# Side-chain swaps in a minibinder against a DUF6017 protein

The target was a DUF6017 domain-containing protein from Eubacteriales: MNDTESLPFTSFRGSQKRESKRNDAERRSQYRELIMENISYDVLLLDLPYDKEIVEEILELIVDTVCTTKETVRISGDDKPAEVVRSRFLKLDSEHIRFVVSCMKENTTKIKNIRQYLLATLYNASLTMTSYYAALVQHDMAEGRI

The starting minibinder was: MSRSERLFKLLEKLMITFMGILAAIENDDEEYLEELQEKFKEQAEEFIEELEDDDDDIDEIVEYAEEIATSGNSETLQKFIKKAVKAILKVKSN

In silico complex, binder last:
């Protein structure tokens, strides 16, 4: 029936496009809520009151990256499989975000492409910070600090 | 500050300097890149001296640090950090 229907083509296509766009927005909203929980977004905004704009930009970049329909994500001139980047970005926590903010504040060079810089820094934090913090926790436990 | 605490802080500085190297590469800022590559090498030398370890693990850590400074390779940084934290955890209580 739908394939043979000759009714106003514009009306039919417009309706399907509008519903597909609505479904994409709902999926993005669900990921945004999940990522906000994973990074403790509301706590970050309270703890970093002078860095709210960059924290918000980091959140949206993570959501955009996780929600990509492309097969790859370009990071530091290299095309990474989107599924790998998505998996790593879904595991980011507040300590990763705090580290990235610290890196932004420590750099004195003018950043020409801030989204590419943040993408690279987030990806690298996902590679290195887990091992670093795991070791730091193990050390603090051995010292009796926690 | 304990020796292990100093080593962990040096590692944090190395990671921050590496992110600066990435920024300099992204900006095509050759002068800043050379400055940060030298800074990374100096911080790595300080880390290696603080470890005071002359076994094969030290040689590998030195090789990774030199490669990272010149290449900006993220996977090499990951290998470096994994080796470095294992080395710190072996440091005797000071």
């Amino acid at each position: 029936m739908n394939d043979t229907e000759s009714l106003p083509f514009t009306s039919f296509r417009g309706s399907q496009k509008r519903e597909s766009k609505r479904n994409d927005a709902e999926r993005r909203s669900q990921y945004r809520e999940l990522i906000m929980e994973n990074i403790s977004y509301d706590v970050l905004l309270l703890d970093l009151p002078y860095d709210k704009e960059i924290v918000e930009e980091i959140l949206e970049l993570i959501v955009d990256t996780v929600c990509t329909t492309k097969e790859t994500v370009r990071i530091s001139g290299d095309d990474k499989p989107a599924e790998v980047v998505r998996s790593r970005f879904l595991k980011l926590d507040s300590e990763h975000i705090r580290f990235v903010v610290s890196c932004m504040k420590e750099n004195t060079t003018k950043i020409k492409n801030i989204r590419q810089y943040l993408l690279a820094t987030l990806y690298n934090a996902s590679l290195t910070m887990t091992s670093y913090y795991a070791a730091l926790v193990q050390h603090d436990m051995a010292e009796g600090r926690i | 500050m304990s020796r292990s605490e100093r080593l962990f802080k040096l590692l944090e500085k190395l990671m921050i300097t590496f992110m600066g190297i990435l920024a300099a590469i992204e900006n095509d800022d050759e002068e800043y890149l050379e400055e940060l590559q030298e800074k990374f090498k100096e911080q790595a030398e300080e880390f290696i001296e603080e470890l005071e370890d002359d076994d094969d693990d030290i040689d590998e850590i030195v090789e990774y640090a030199e490669e990272i400074a010149t290449s900006g390779n993220s996977e090499t940084l990951q290998k470096f950090i994994k080796k470095a934290v294992k080395a710190i955890l072996k440091v005797k209580s000071n």

However plausible they seem, all structures and binding effects described here were computed, not measured.

## Trial 1: G20Y+L89Y

The binder's G20, in helix 1, only grazed target N107, while L89, in helix 4, rested against target A135, Q138 and H139. Replacing both with tyrosine brought a large predicted loss, and the starting design stayed.

Y20 met target C103, E106 and N107, hydrogen-bonding to E106, but Y89 merely brushed target Q138, and the binder's M15, I16 and N27 lost contacts. The added bulk may have shifted the binder, though neither swap was tested alone.

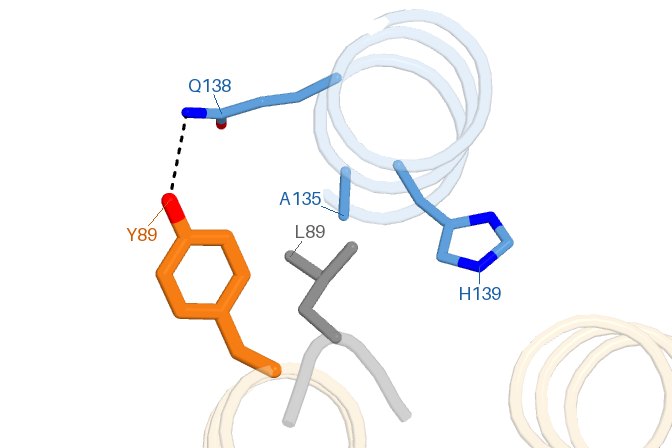
L89Y is shown near target A135, Q138 and H139, with the old side chain gray, the new one orange and target residues blue. In every panel, a dashed line is a polar contact in that particular model; the description keeps to bonds found in a majority of the models.

## Trial 2: M19K

The binder's M19, in helix 1, sat among target F99, C103, T121 and N124. Lysine here was computed to be strongly unfavorable and was dropped.

No reliable placement emerged for it. Probably this largely nonpolar patch could not compensate for burying a charge.

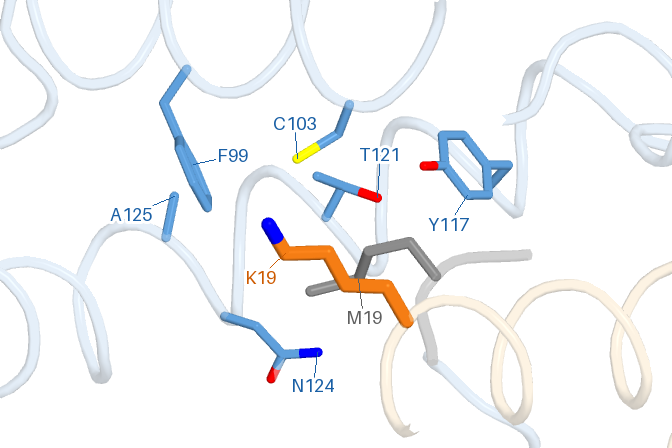
M19K is shown with target F99, C103, Y117, T121 and N124.

## Trial 3: E12Y

In helix 1, the binder's E12 made only glancing contact with target Y132. Tyrosine gave a predicted gain, making this the best design so far.

Y12 lay against target F99, M129 and Y132, although binder N27 lost its contact with target I111. An aromatic ring likely covered this hydrophobic surface better than a carboxylate could.

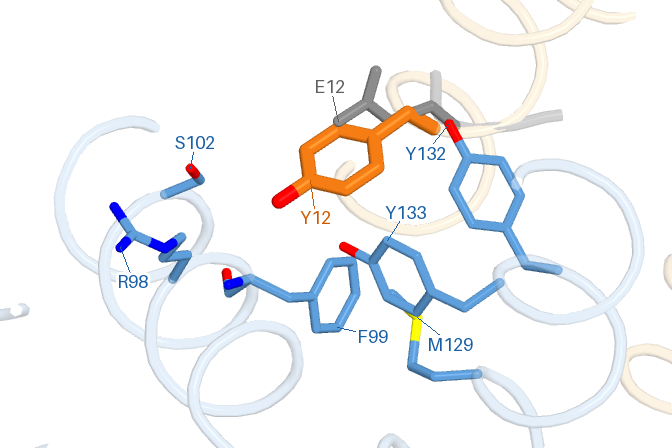
E12Y is shown with target residues including F99, M129 and Y132.

## Trial 4: N27W+Y32W

The binder's N27, in helix 1, hydrogen-bonded to the target's K110 backbone and to K112, while Y32, in helix 2, hydrogen-bonded to target N107. The double tryptophan variant was expected to be a stronger binder, and both swaps were kept.

W27 spread across target I111, K112, N113 and Y117 and hydrogen-bonded to Q116; W32 leaned on target N107 and K110. Broader packing may have outweighed the lost hydrogen bonds, but this trial could not divide the credit.

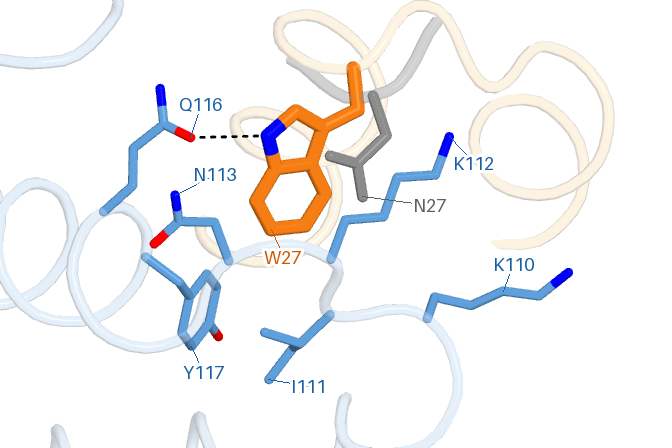
N27W is shown with target K110, I111, K112, N113, Q116 and Y117.

## Trial 5: D53Y

The binder's D53, in helix 2, had no lasting contact with the target. Tyrosine left predicted binding about the same and was not adopted.

Y53 found no partner either, presumably lying too far away. A new hydrogen bond between binder S4 and target H139 brought no evident benefit.

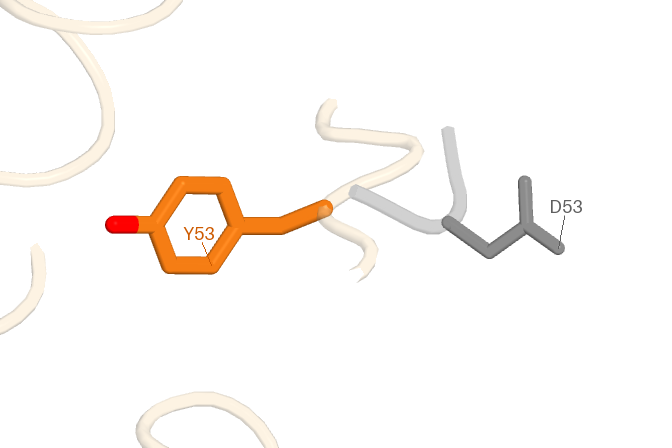
D53Y is shown with no target residue near enough to draw.

## Trial 6: E5M

Early in helix 1, the binder's E5 formed a salt bridge with target R145. Methionine was computed to be roughly neutral, so E5 stayed.

M5 settled against target L136 and H139, and binder I16 gained contact with target S102. The new packing may simply have offset the lost charge pair.

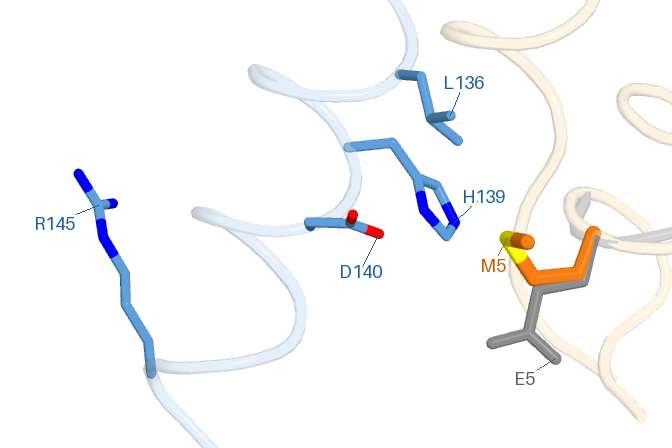
E5M is shown with target L136, H139, D140 and R145.

## Trial 7: E26N+L77H

The binder's E26, in helix 1, touched target S76 and hydrogen-bonded to Q116; L77, in helix 4, rested on target T128. Predicted binding hardly moved, and the pair was set aside.

N26 still touched target S76 but lost the hydrogen bond, while H77 only skimmed T128. Neither weakened interaction seemed essential.

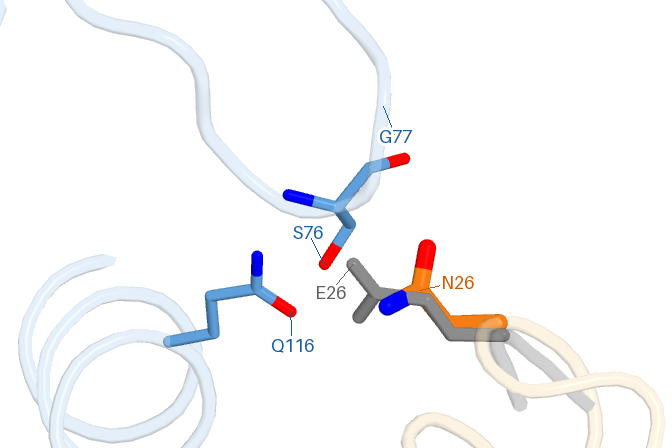
E26N is shown with target S76, G77 and Q116.

## Trial 8: F8W+W32F

In helix 1, the binder's F8 nestled among target Y132, A135, L136 and H139, its backbone hydrogen-bonded to Y132. Binder W32 lay against target N107 and K110. Together the swaps produced a predicted loss and were discarded.

Both new rings kept those partners, and W8 added a hydrogen bond to target H139, but binder L89 lost target A135. Crowding at position 8 or thinner coverage at 32 might have been responsible; the contacts did not settle it.

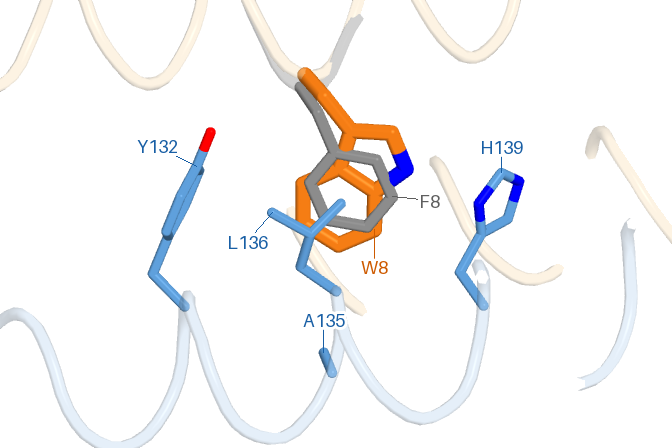
F8W is shown with target Y132, A135, L136 and H139.

## Trial 9: M19H+K39W

The binder's M19 contacted target F99, C103, T121 and N124, while K39, in helix 2, formed a salt bridge with target E106. This variant was expected to be a weaker binder than the best design so far and was dropped.

H19 kept methionine's neighbors, W39 found no consistent partner, and binder E26 lost its bond to target Q116. Burying a more polar side chain, removing the salt bridge, or both could explain the result.

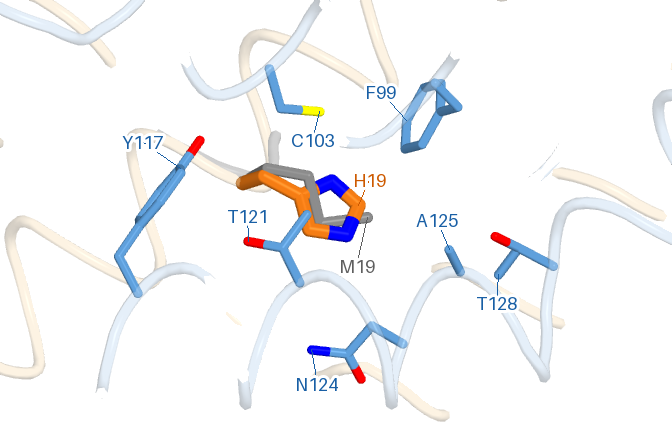
M19H is shown with target residues including F99, C103, T121 and N124.

## Trial 10: E26T

The binder's E26 still touched target S76 and hydrogen-bonded to Q116. Threonine made little predicted difference and was not kept.

The shorter T26 scarcely reached either residue, suggesting that glutamate's contacts were worth little. Hydrogen bonds that compete with water often are.

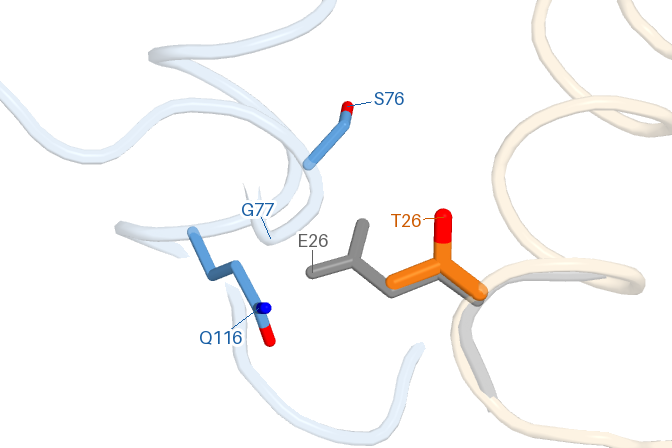
E26T is shown with target S76, G77 and Q116.

## Trial 11: L22W+V85N

The binder's L22, in helix 1, touched target N124, and V85, in helix 4, touched target A135. The pair was computed to be favorable and joined the best design so far.

W22 lay against target S76, Y117 and A120, hydrogen-bonding to S76. N85 kept target A135 and hydrogen-bonded to both the backbone and side chain of S131. Binder M19 gained target Y117 and A120, while binder E26 and S74 lost contacts. Combining packing with hydrogen bonds plausibly helped at either or both sites.

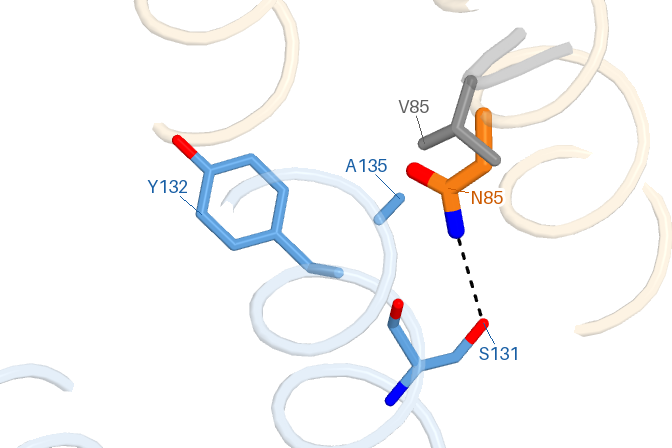
V85N is shown with target S131, Y132 and A135.

## Trial 12: F8V+S93H

The binder's F8 sat among target Y132, A135, L136 and H139, whereas its loop residue S93 just brushed target E143 and R145. The result was a predicted loss, and neither swap was retained.

V8 held only target L136, H93 made no stable contact, and binder S4, Y12 and N85 lost interactions. Removing the ring seemed the likelier cause, though it was not isolated.

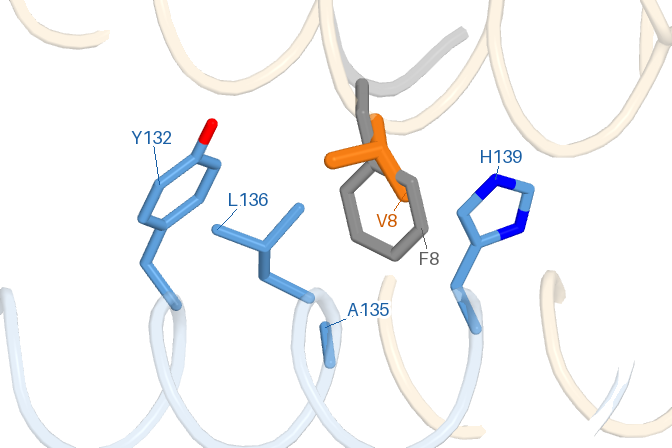
F8V is shown with target Y132, A135, L136 and H139.

## Trial 13: W27Q

The binder's W27 covered target I111, K112, N113, Q116 and Y117, hydrogen-bonding to Q116. With glutamine, the design was expected to bind about equally well, so W27 remained.

Q27 touched target I111 and K112 and hydrogen-bonded to the backbone of K110 and K112. These bonds apparently compensated for reduced packing, so a large ring was not required here.

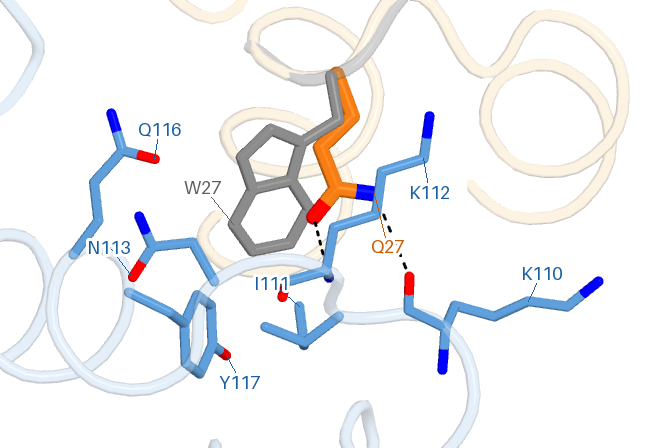
W27Q is shown with target K110, I111, K112, N113, Q116 and Y117.

## Trial 14: S4V+I81V

The binder's S4, in helix 1, rested on target H139, and I81, in helix 4, on target T128. The valines were computed to be about neutral and were left out.

V4 preserved its contact, while V81 only grazed target T128, S131 and Y132. Binder M15 gained target M129 and binder L89 lost target Q138, so small changes may have balanced out.

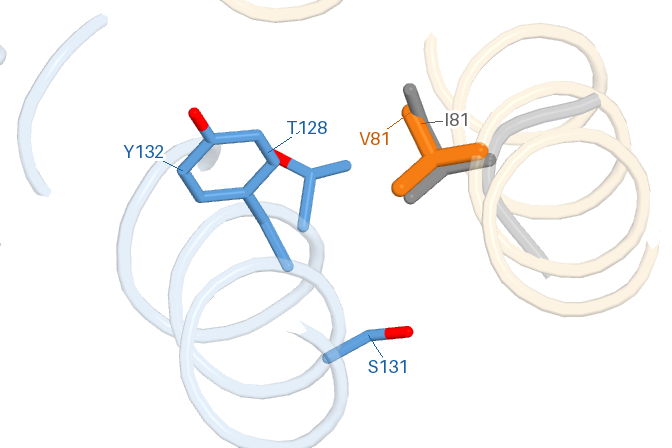
I81V is shown with target T128, S131 and Y132.

## Trial 15: E34K

In helix 2, the binder's E34 had no regular target partner. Reversing its charge yielded no clear predicted gain or loss, and E34 stayed.

K34 also remained off the interface, which probably explained the indifference.

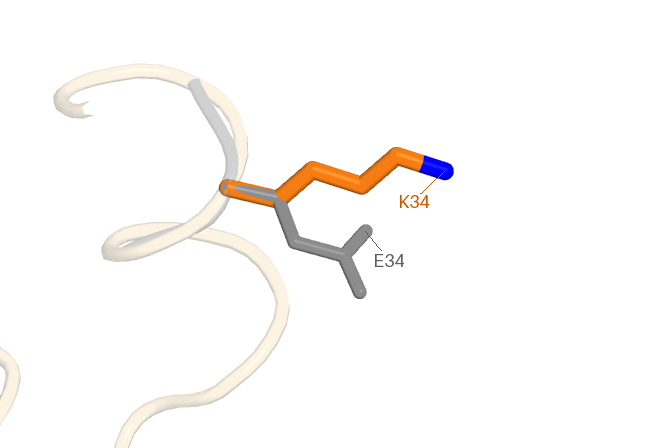
E34K is shown with no target residue near enough to draw.

## Trial 16: E26I+S74P

The binder's E26 hydrogen-bonded to target Q116, while S74, in helix 4, lightly touched target N124. These swaps were computed to be unfavorable and were rejected.

I26 lost contact with the target, P74 still brushed N124, and binder M19 lost target Y117 and A120. Since position 26 had tolerated asparagine and threonine, the missing hydrogen bond seemed an insufficient explanation. Proline may have disturbed helix 4, or isoleucine may have suited its polar surroundings poorly.

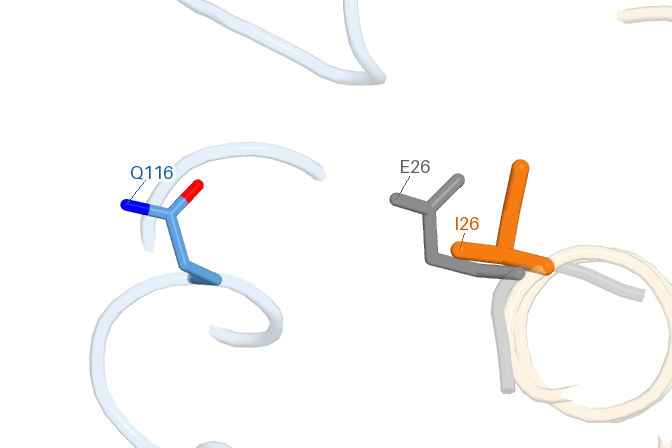
E26I is shown with target Q116.

## The resulting design: E12Y+L22W+N27W+Y32W+V85N

The best design overall came from trial 11, with a confidently modelled interface and a large predicted gain over the start: MSRSERLFKLLYKLMITFMGIWAAIEWDDEEWLEELQEKFKEQAEEFIEELEDDDDDIDEIVEYAEEIATSGNSETLQKFIKKANKAILKVKSN

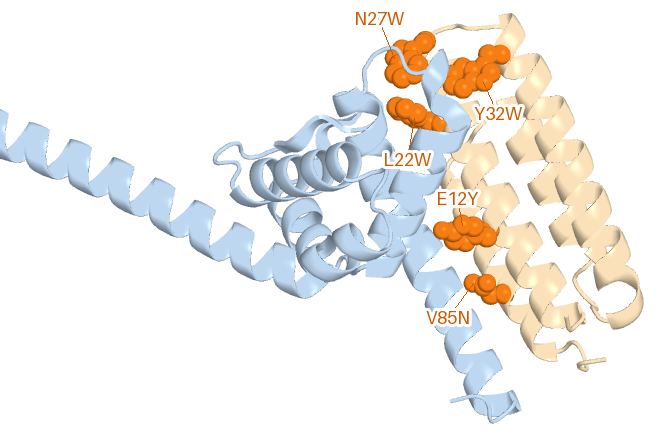
The whole complex is shown with the target pale blue, the binder pale orange and side chains that differ from the start as orange spheres.

## What this target wants from a binder

The predictions favored a hydrophobic face on binder helix 1: phenylalanine at 8 against target Y132, A135, L136 and H139; tyrosine at 12 against target F99, M129 and Y132; and methionine at 19 near target C103 and T121. Single swaps supported positions 12 and 19 most directly.

Around that face, they favored binder W22 near target S76 and Y117 together with binder N85 bonding to target S131. They also favored binder W27 with W32, along the target stretch from N107 to Y117, although glutamine served about as well at 27. Binder positions 4, 5, 34, 53, 77 and 81 tolerated the swaps tried, and 26 accepted smaller polar residues.

Among single swaps, the predictions argued most clearly against lysine at binder position 19. On evidence from pairs only, they also discouraged tyrosines at 20 and 89, resizing F8, combining histidine at 19 with loss of the K39 salt bridge, and combining isoleucine at 26 with proline at 74.